# Reshaping a minibinder against an Actinoallomurus UTRA domain

The surface in question belongs to a UTRA domain-containing protein from Actinoallomurus. It runs across several β-strands and their neighboring loops, and takes in a proline- and arginine-rich stretch near the start of the chain.

The target sequence: MPDAPAGRPRPIRLLLNRAETEDPGEVTVVEQRPARAVVAGLLSVSEGAALVLRQRVVVEDGAPAAFLSMWLDPQLAMATGIDHVEPLTSSVRRLIESATGRHLGSVTEHLTSRRPTSAEYKALGLGRNTPVLGLLAAVTDTEGIPVLVVDVALPGDLHEVIDTYAL

The starting minibinder, 74 residues long: MSEVTYRIVLESKEEMELVARDARGWARQLLKMATGVPSSFIRVRKYRRGDKIIVEARSLIDGSKVILEISYES

Structure prediction before any mutation:
């Protein structure tokens, strides 16, 4: 195992430093798609610019645990192989460094409670109105230039309460 | 041992209560993503502190914590 610094536990830091083959799951979408407004803003590109979207469901104990959406420039996706459907066998950080020489510098995380998108609730097995915790992360290199955006949807408590009562 | 606190401020007490209903699962998944620790080694508790709801996920492996502080503006 990897060098586990004594720093604060940050989901996006670990995500960027692990290969997809280290987590059970499935890549569900890899395609070019127009950038959503918030993603375009975070990447400093025009709204509607064509970006590669890579979506993946993470599974734990046979159940969906997280839904990940990664947005990045098509040239960067091609150079790194992130635009391929196969699970990545190297971490995103390593792939970007190897392909471009750029080093990841910082992550800014935004957490919101929100309704899931159609893709999210289907992948997570949730009702359309069951809230998810959205973790939207903007990643920049050491020169402060945007590299990618990750949008993570996390399901909440999934439990059933059954009760029977007398009239 | 390390810890991260995420603060979630909602517009009303009702929204806070709704968000808090799912927050144990969110805290668990955040810690799992941050550390790689399996769910069987994660303990979660939820409690109130003043006007806030606190949800803490803690790793039994190394003591790392993710804390969700959920509150509202009245």

Each variant was made from the best design so far and compared with it. All structures here are computed, and every gain, loss or tie is an estimate rather than a measurement.

## Lys46→Leu

Lys46 sat in the binder's second strand. Its contacts were unknown, because the starting design could not be placed reliably on the target.

So, the Lys46→Leu variant versus the starting design: the variant was predicted to bind tighter, and became the best design so far. Leu46 had no consistent partner on the target, so contacts do not explain the gain. Leucine may have helped the binder's own fold.

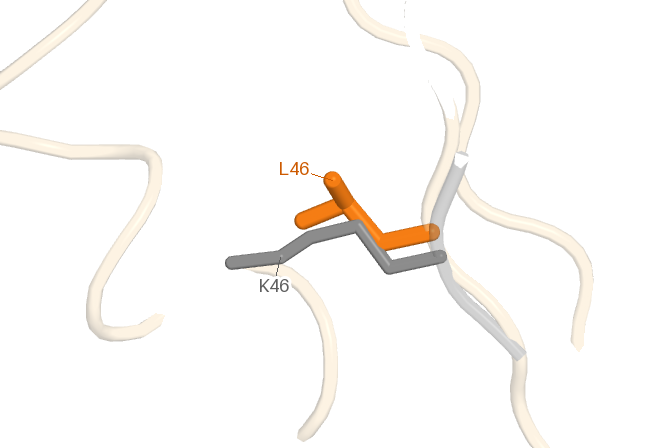
Lys46→Leu, with the old side chain gray and the new one orange; target residues are blue in these close-ups, though none is near enough to appear here. Each close-up shows one of several predicted models, with close polar atoms joined by dashes; a bond that most other predictions lack is treated as absent in the text.

## Gln29→Val

Gln29, in the binder's helix, rested against the target's Leu154.

The thing to know about Gln29→Val is that it sharply weakened the predicted interaction, and it was dropped. The binder no longer had a dependable placement. Valine is short and branches close to the backbone, so it may have both lacked the reach and strained the helix.

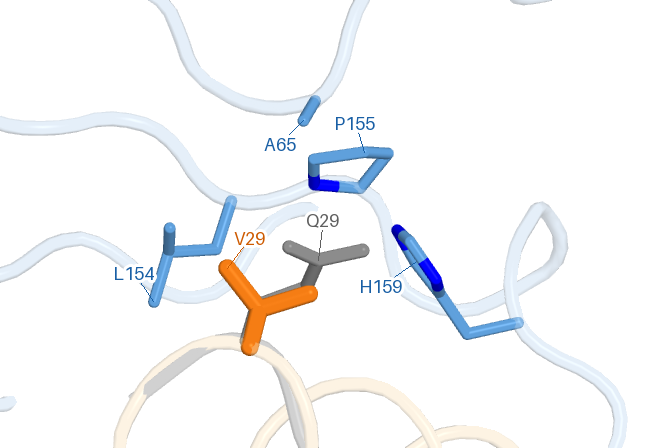
Gln29→Val beside the target's Ala65, Leu154, Pro155 and His159.

## Asp22→Tyr

Earlier in the same helix, Asp22 touched only the target's Gly156.

The binder with Asp22→Tyr was predicted to outbind the best design so far by a wide margin, and took its place. Tyr22 kept the contact with Gly156 and added the target's Thr130, Pro131 and Leu158. A broad ring probably suited these loops because it could cover largely nonpolar surface that a small, charged aspartate could not.

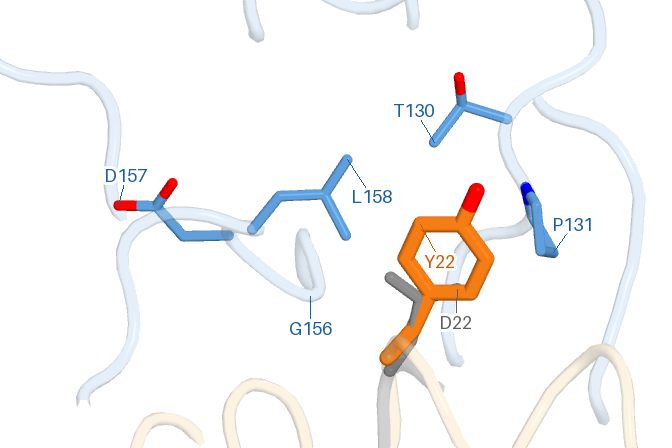
Asp22→Tyr with the target's Thr130, Pro131, Gly156, Asp157 and Leu158.

## Trp26→Ile

One helical turn along, Trp26 lay against the target's Ser113, Pro131, Val132, Leu133 and Gly156.

Set against the best design so far, the Trp26→Ile variant was expected to bind far more weakly, and was discarded. It found no reliable position on the target. Greasiness alone was apparently insufficient, since isoleucine cannot span the area of tryptophan's flat double ring.

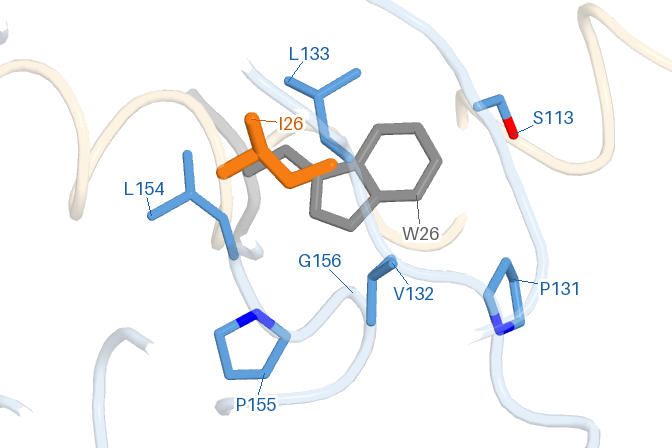
Trp26→Ile among target residues including Ser113, Pro131, Val132, Leu133 and Gly156.

## Leu30→Glu

Leu30, another turn along the helix, nestled against the target's Leu133 and Leu154.

Leu30→Glu greatly weakened the modelled interaction, so leucine stayed. The variant could not be docked with any certainty. Burying a polar side chain against two leucines would strip away its water and offer no hydrogen bonds in return, a likely source of the loss.

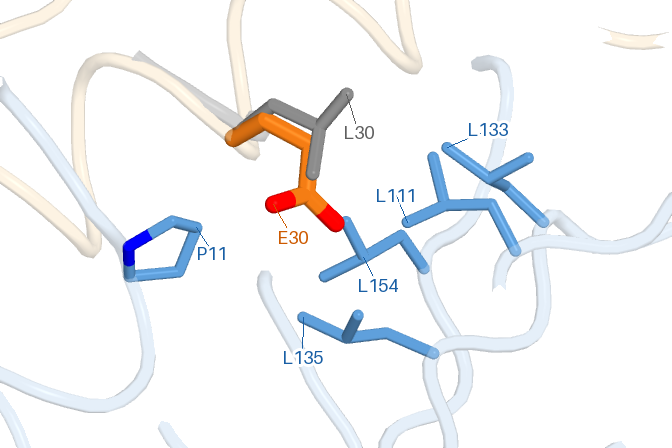
Leu30→Glu, overlaid on the earlier design's pose, near the target's Pro11, Leu111, Leu133, Leu135 and Leu154.

## Val4→Thr

In the binder's first strand, Val4 lay along the target's Arg8, Pro9 and Arg10.

The binder with Val4→Thr outperformed the best design so far in the prediction, and was carried forward. Thr4 still leaned on Pro9 and Arg10, and now made a hydrogen bond to the backbone of Pro9. Threonine keeps valine's strand-friendly shape while adding a hydroxyl, which plausibly suited a loop with backbone groups available.

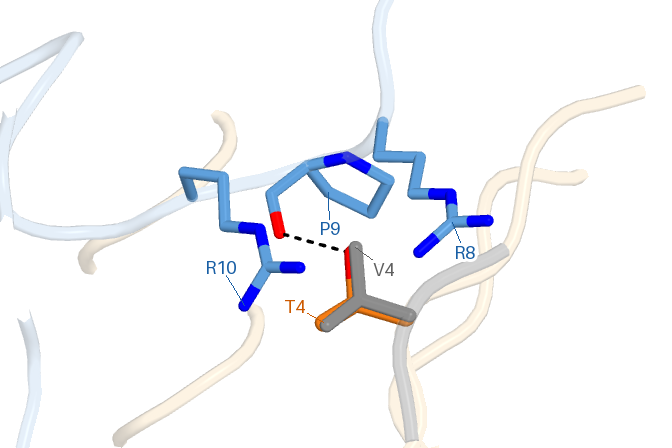
Val4→Thr alongside the target's Arg8, Pro9 and Arg10.

## Lys32→Ser

The helix residue Lys32 lay against the target's Glu60.

So, the Lys32→Ser variant versus the best design so far: they were predicted to bind about the same, and lysine was retained. Ser32 only grazed Glu60. The binder's Leu31 picked up the target's Pro9, while its Gln29 let go of the target's Ala65. The tie suggested that a positive charge here was dispensable.

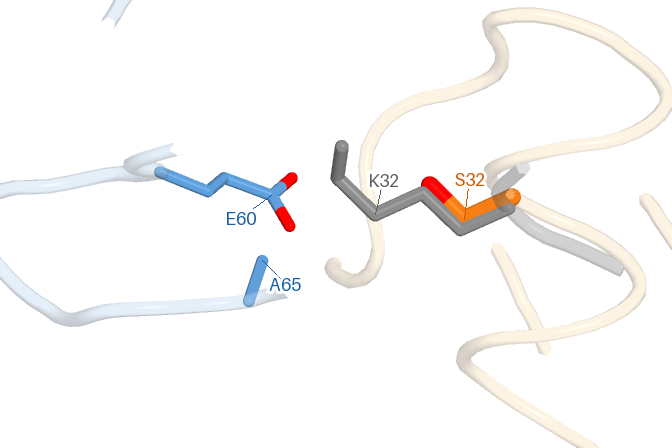
Lys32→Ser near the target's Glu60 and Ala65.

## Lys65→Leu

Lys65, in the binder's fourth strand, just brushed the target's Pro9.

Lys65→Leu left the computed interaction essentially alone and was not adopted. Leu65 was equally remote from Pro9, although the binder's Tyr6 gained a contact with the target's Pro11. This position seemed too peripheral for the swap to matter.

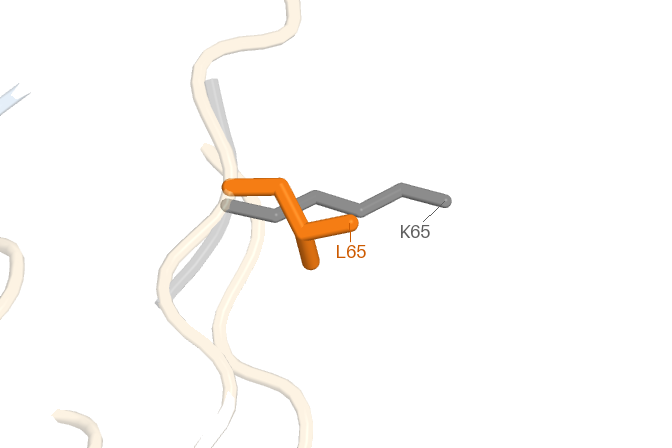
Lys65→Leu, with no target residue close enough to be drawn.

## Val19→Thr

Val19, early in the helix, made glancing contact with the target's Ser113.

The binder with Val19→Thr was predicted to fall far short of the best design so far, and was set aside. Yet Thr19 pressed against Ser113 and hydrogen-bonded to it. The binder's Trp26 also gained the target's Leu154 and a bond to the Pro155 backbone, and its Leu30 reached the target's Pro11.

There were losses too: the binder's Tyr22 and Gln29 parted from the target's Thr130 and Ala65, respectively, and the backbone of its Ser39 stopped bonding to the target's Glu60. The helix may have shifted to a poorer seat, though the contacts do not clearly explain so large a drop.

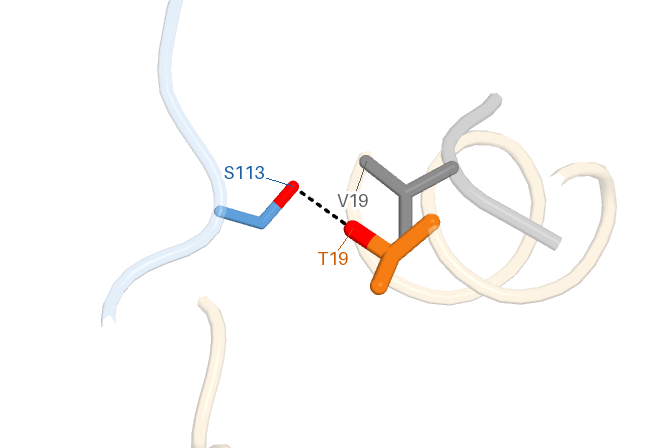
Val19→Thr next to the target's Ser113.

## Lys32→Glu

This edit returned to Lys32, the helix residue resting on the target's Glu60.

Compared with the best design so far, the Lys32→Glu variant had much weaker predicted binding and was rejected. Glu32 put one negative charge close to another. The binder's Ser39 lost a hydrogen bond to Glu60, and its Tyr22 and Gln29 again left the target's Thr130 and Ala65, although its Trp26 bonded to the target's Pro155 backbone. Since neutral serine had been tolerated, repulsion was a likelier cause than the missing lysine.

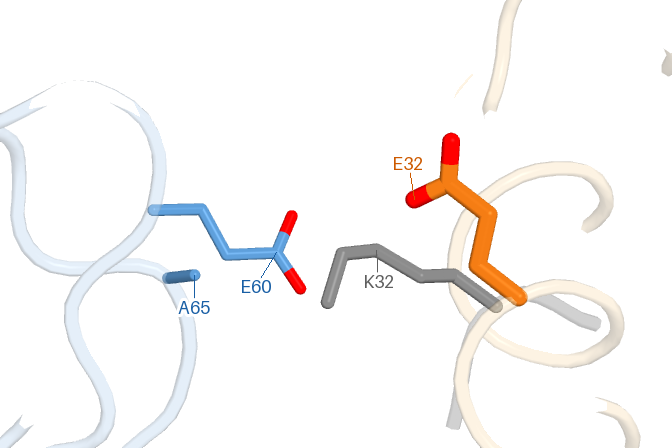
Lys32→Glu near the target's Glu60 and Ala65.

## Leu30→Gln

Here glutamine replaced Leu30, the helix residue lying against the target's Leu133 and Leu154.

The thing to know about Leu30→Gln is that it severely weakened the predicted interaction, and it was not kept. Once more, no trustworthy pose emerged. Glutamine is uncharged, so the two results together suggested that this patch disfavored polar groups, charged or not.

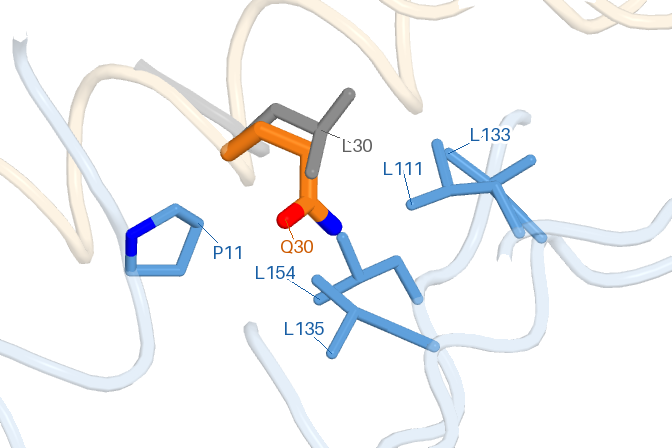
Leu30→Gln, overlaid on the earlier design's pose, near the target's Pro11, Leu111, Leu133, Leu135 and Leu154.

## Leu68→Asp

Leu68, in the binder's fourth strand, only skimmed the target's Leu111 and Leu133.

The binder with Leu68→Asp badly underperformed the best design so far in the modelling, and was abandoned. Its placement became uncertain. Such light contacts hardly explain this alone, but aspartate is poorly suited to strands and would have brought charge near two leucines. Either the fold or the interface may have suffered.

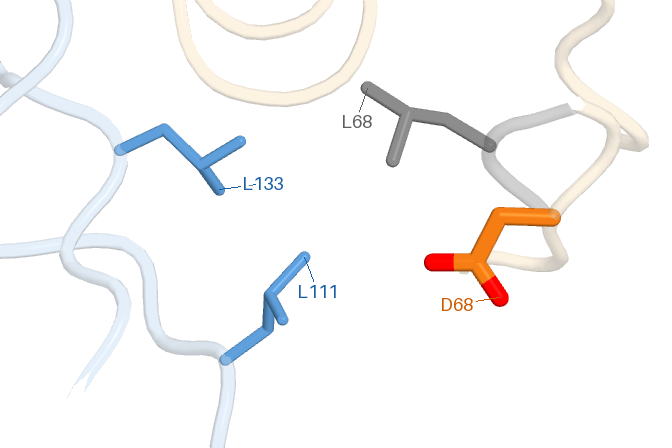
Leu68→Asp, overlaid on the earlier design's pose, with the target's Leu111 and Leu133.

## Thr4→Leu/Gln29→Lys/Met33→Val/Lys65→Leu

Four binder residues changed together. Thr4 touched the target's Pro9 and Arg10 and bonded to the Pro9 backbone. In the helix, Gln29 met the target's Ala65 and Leu154, and Met33 its Pro11, Leu15 and Val152. The binder's Lys65 grazed Pro9.

So, this variant versus the best design so far: it was predicted to bind more weakly, and none of its edits was kept. Leu4 lost the hydrogen bond and held only Arg10, while Val33 held only Pro11. Lys29 retained its partners and added the target's Pro155. Leu65 made no lasting contact, and the binder's Ser2 picked up Pro9.

The lost bond and the shorter reach at position 33 were plausible causes, but neither was isolated. Only Lys65→Leu had been tried alone, with little effect.

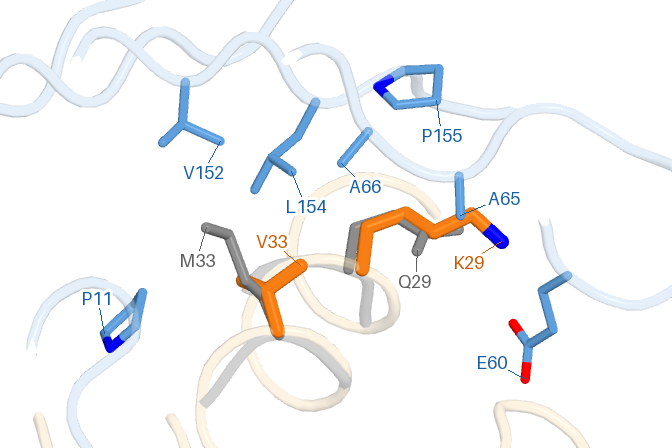
Met33→Val and Gln29→Lys among target residues including Pro11, Ala65, Val152, Leu154 and Pro155.

## Thr35→Leu

Thr35, late in the binder's helix, lightly touched the target's Pro9 and Leu14.

Thr35→Leu made little difference to the predicted interaction, so threonine remained. Leu35 settled against Pro9, as did the binder's Leu31 and Val66. Extra nonpolar contact around this proline apparently bought little.

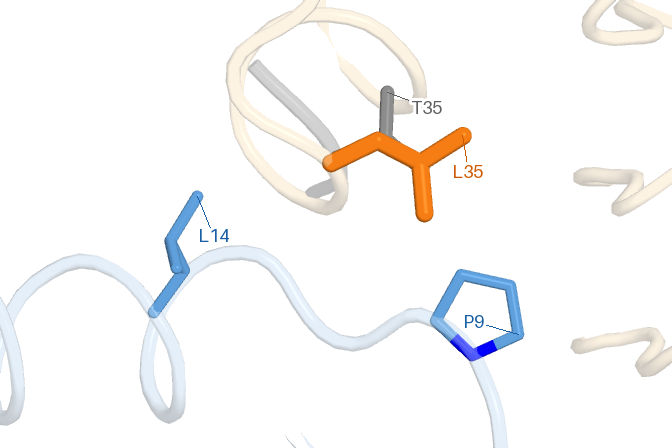
Thr35→Leu beside the target's Pro9 and Leu14.

## Arg7→Tyr/Ile8→Leu/Lys32→Phe/Lys52→Val

In the binder's first strand, Arg7 had no regular partner, and Ile8 skimmed the target's Ser113 and Leu133. The helix residue Lys32 rested on the target's Glu60, while Lys52, in the third strand, made no persistent contact.

The binder with these four edits was predicted to outbind the best design so far, and replaced it. Leu8 fitted against the target's Leu111, Thr112, Ser113 and Leu133, and Phe32 covered its Glu60 and Ala65. Tyr7 just reached the target's Leu111, and Val52 stayed clear.

Elsewhere, the binder's Tyr6 gained the target's Pro11. Its Gln29 traded simple contact with the target's Ala65 for a hydrogen bond to that residue's backbone, and its Met33 exchanged the target's Val152 for Val58. Fuller packing by Leu8 and Phe32 may have helped, but no single edit can take the credit.

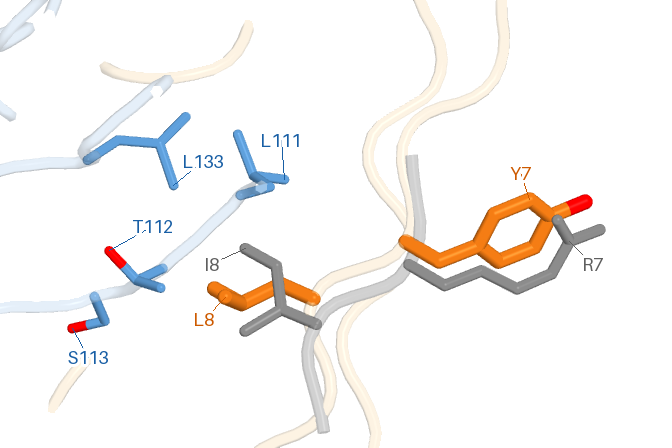
Ile8→Leu and Arg7→Tyr with the target's Leu111, Thr112, Ser113 and Leu133.

## The final design

That variant was the best overall: MSETTYYLVLESKEEMELVARYARGWARQLLFMATGVPSSFIRVRLYRRGDVIIVEARSLIDGSKVILEISYES

It carried Val4→Thr/Arg7→Tyr/Ile8→Leu/Asp22→Tyr/Lys32→Phe/Lys46→Leu/Lys52→Val. It was predicted to bind far better than the starting design, with a confidently modelled interface.

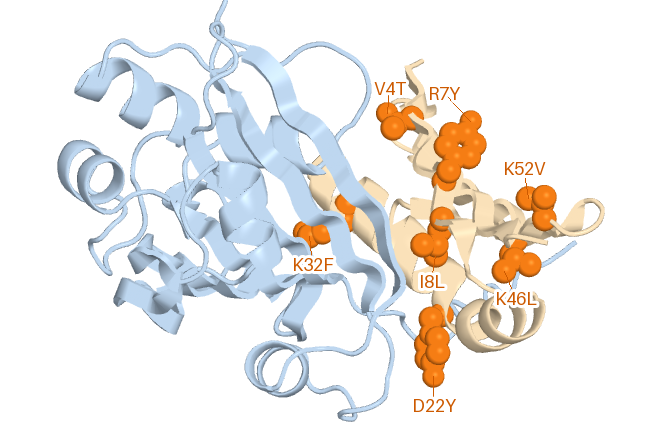
The final complex, with the target pale blue, the binder pale orange and the side chains that differ from the start as orange spheres.

## What this target wants from a binder

The predictions favor a helix with large, mostly nonpolar side chains: Tyr22 over the target's Thr130, Pro131 and Gly156, Trp26 across its Ser113 and Pro131 to Leu133, and Leu30 against its Leu133 and Leu154. Further along, Gln29 bonded to the target's Ala65 backbone, and Met33 and Ala34 met its Pro11. Near the target's Glu60, which bonded to the binder's Ser39, position 32 accepted lysine, serine or, alongside other edits, phenylalanine.

On the binder's first strand, they favor a small hydrogen-bonding residue at position 4, facing the target's Pro9 backbone. Tyr6 bonded to the target's Glu109 and Leu8 lay against its Leu111 and Leu133, though neither was tested alone. Away from the interface, leucine was preferred to lysine at binder position 46.

The predictions argue against polar residues at binder position 30, acidic ones at 32 or 68, and short branched replacements at 26 or 29. They also disfavor threonine at 19, where a new hydrogen bond came with a much poorer design.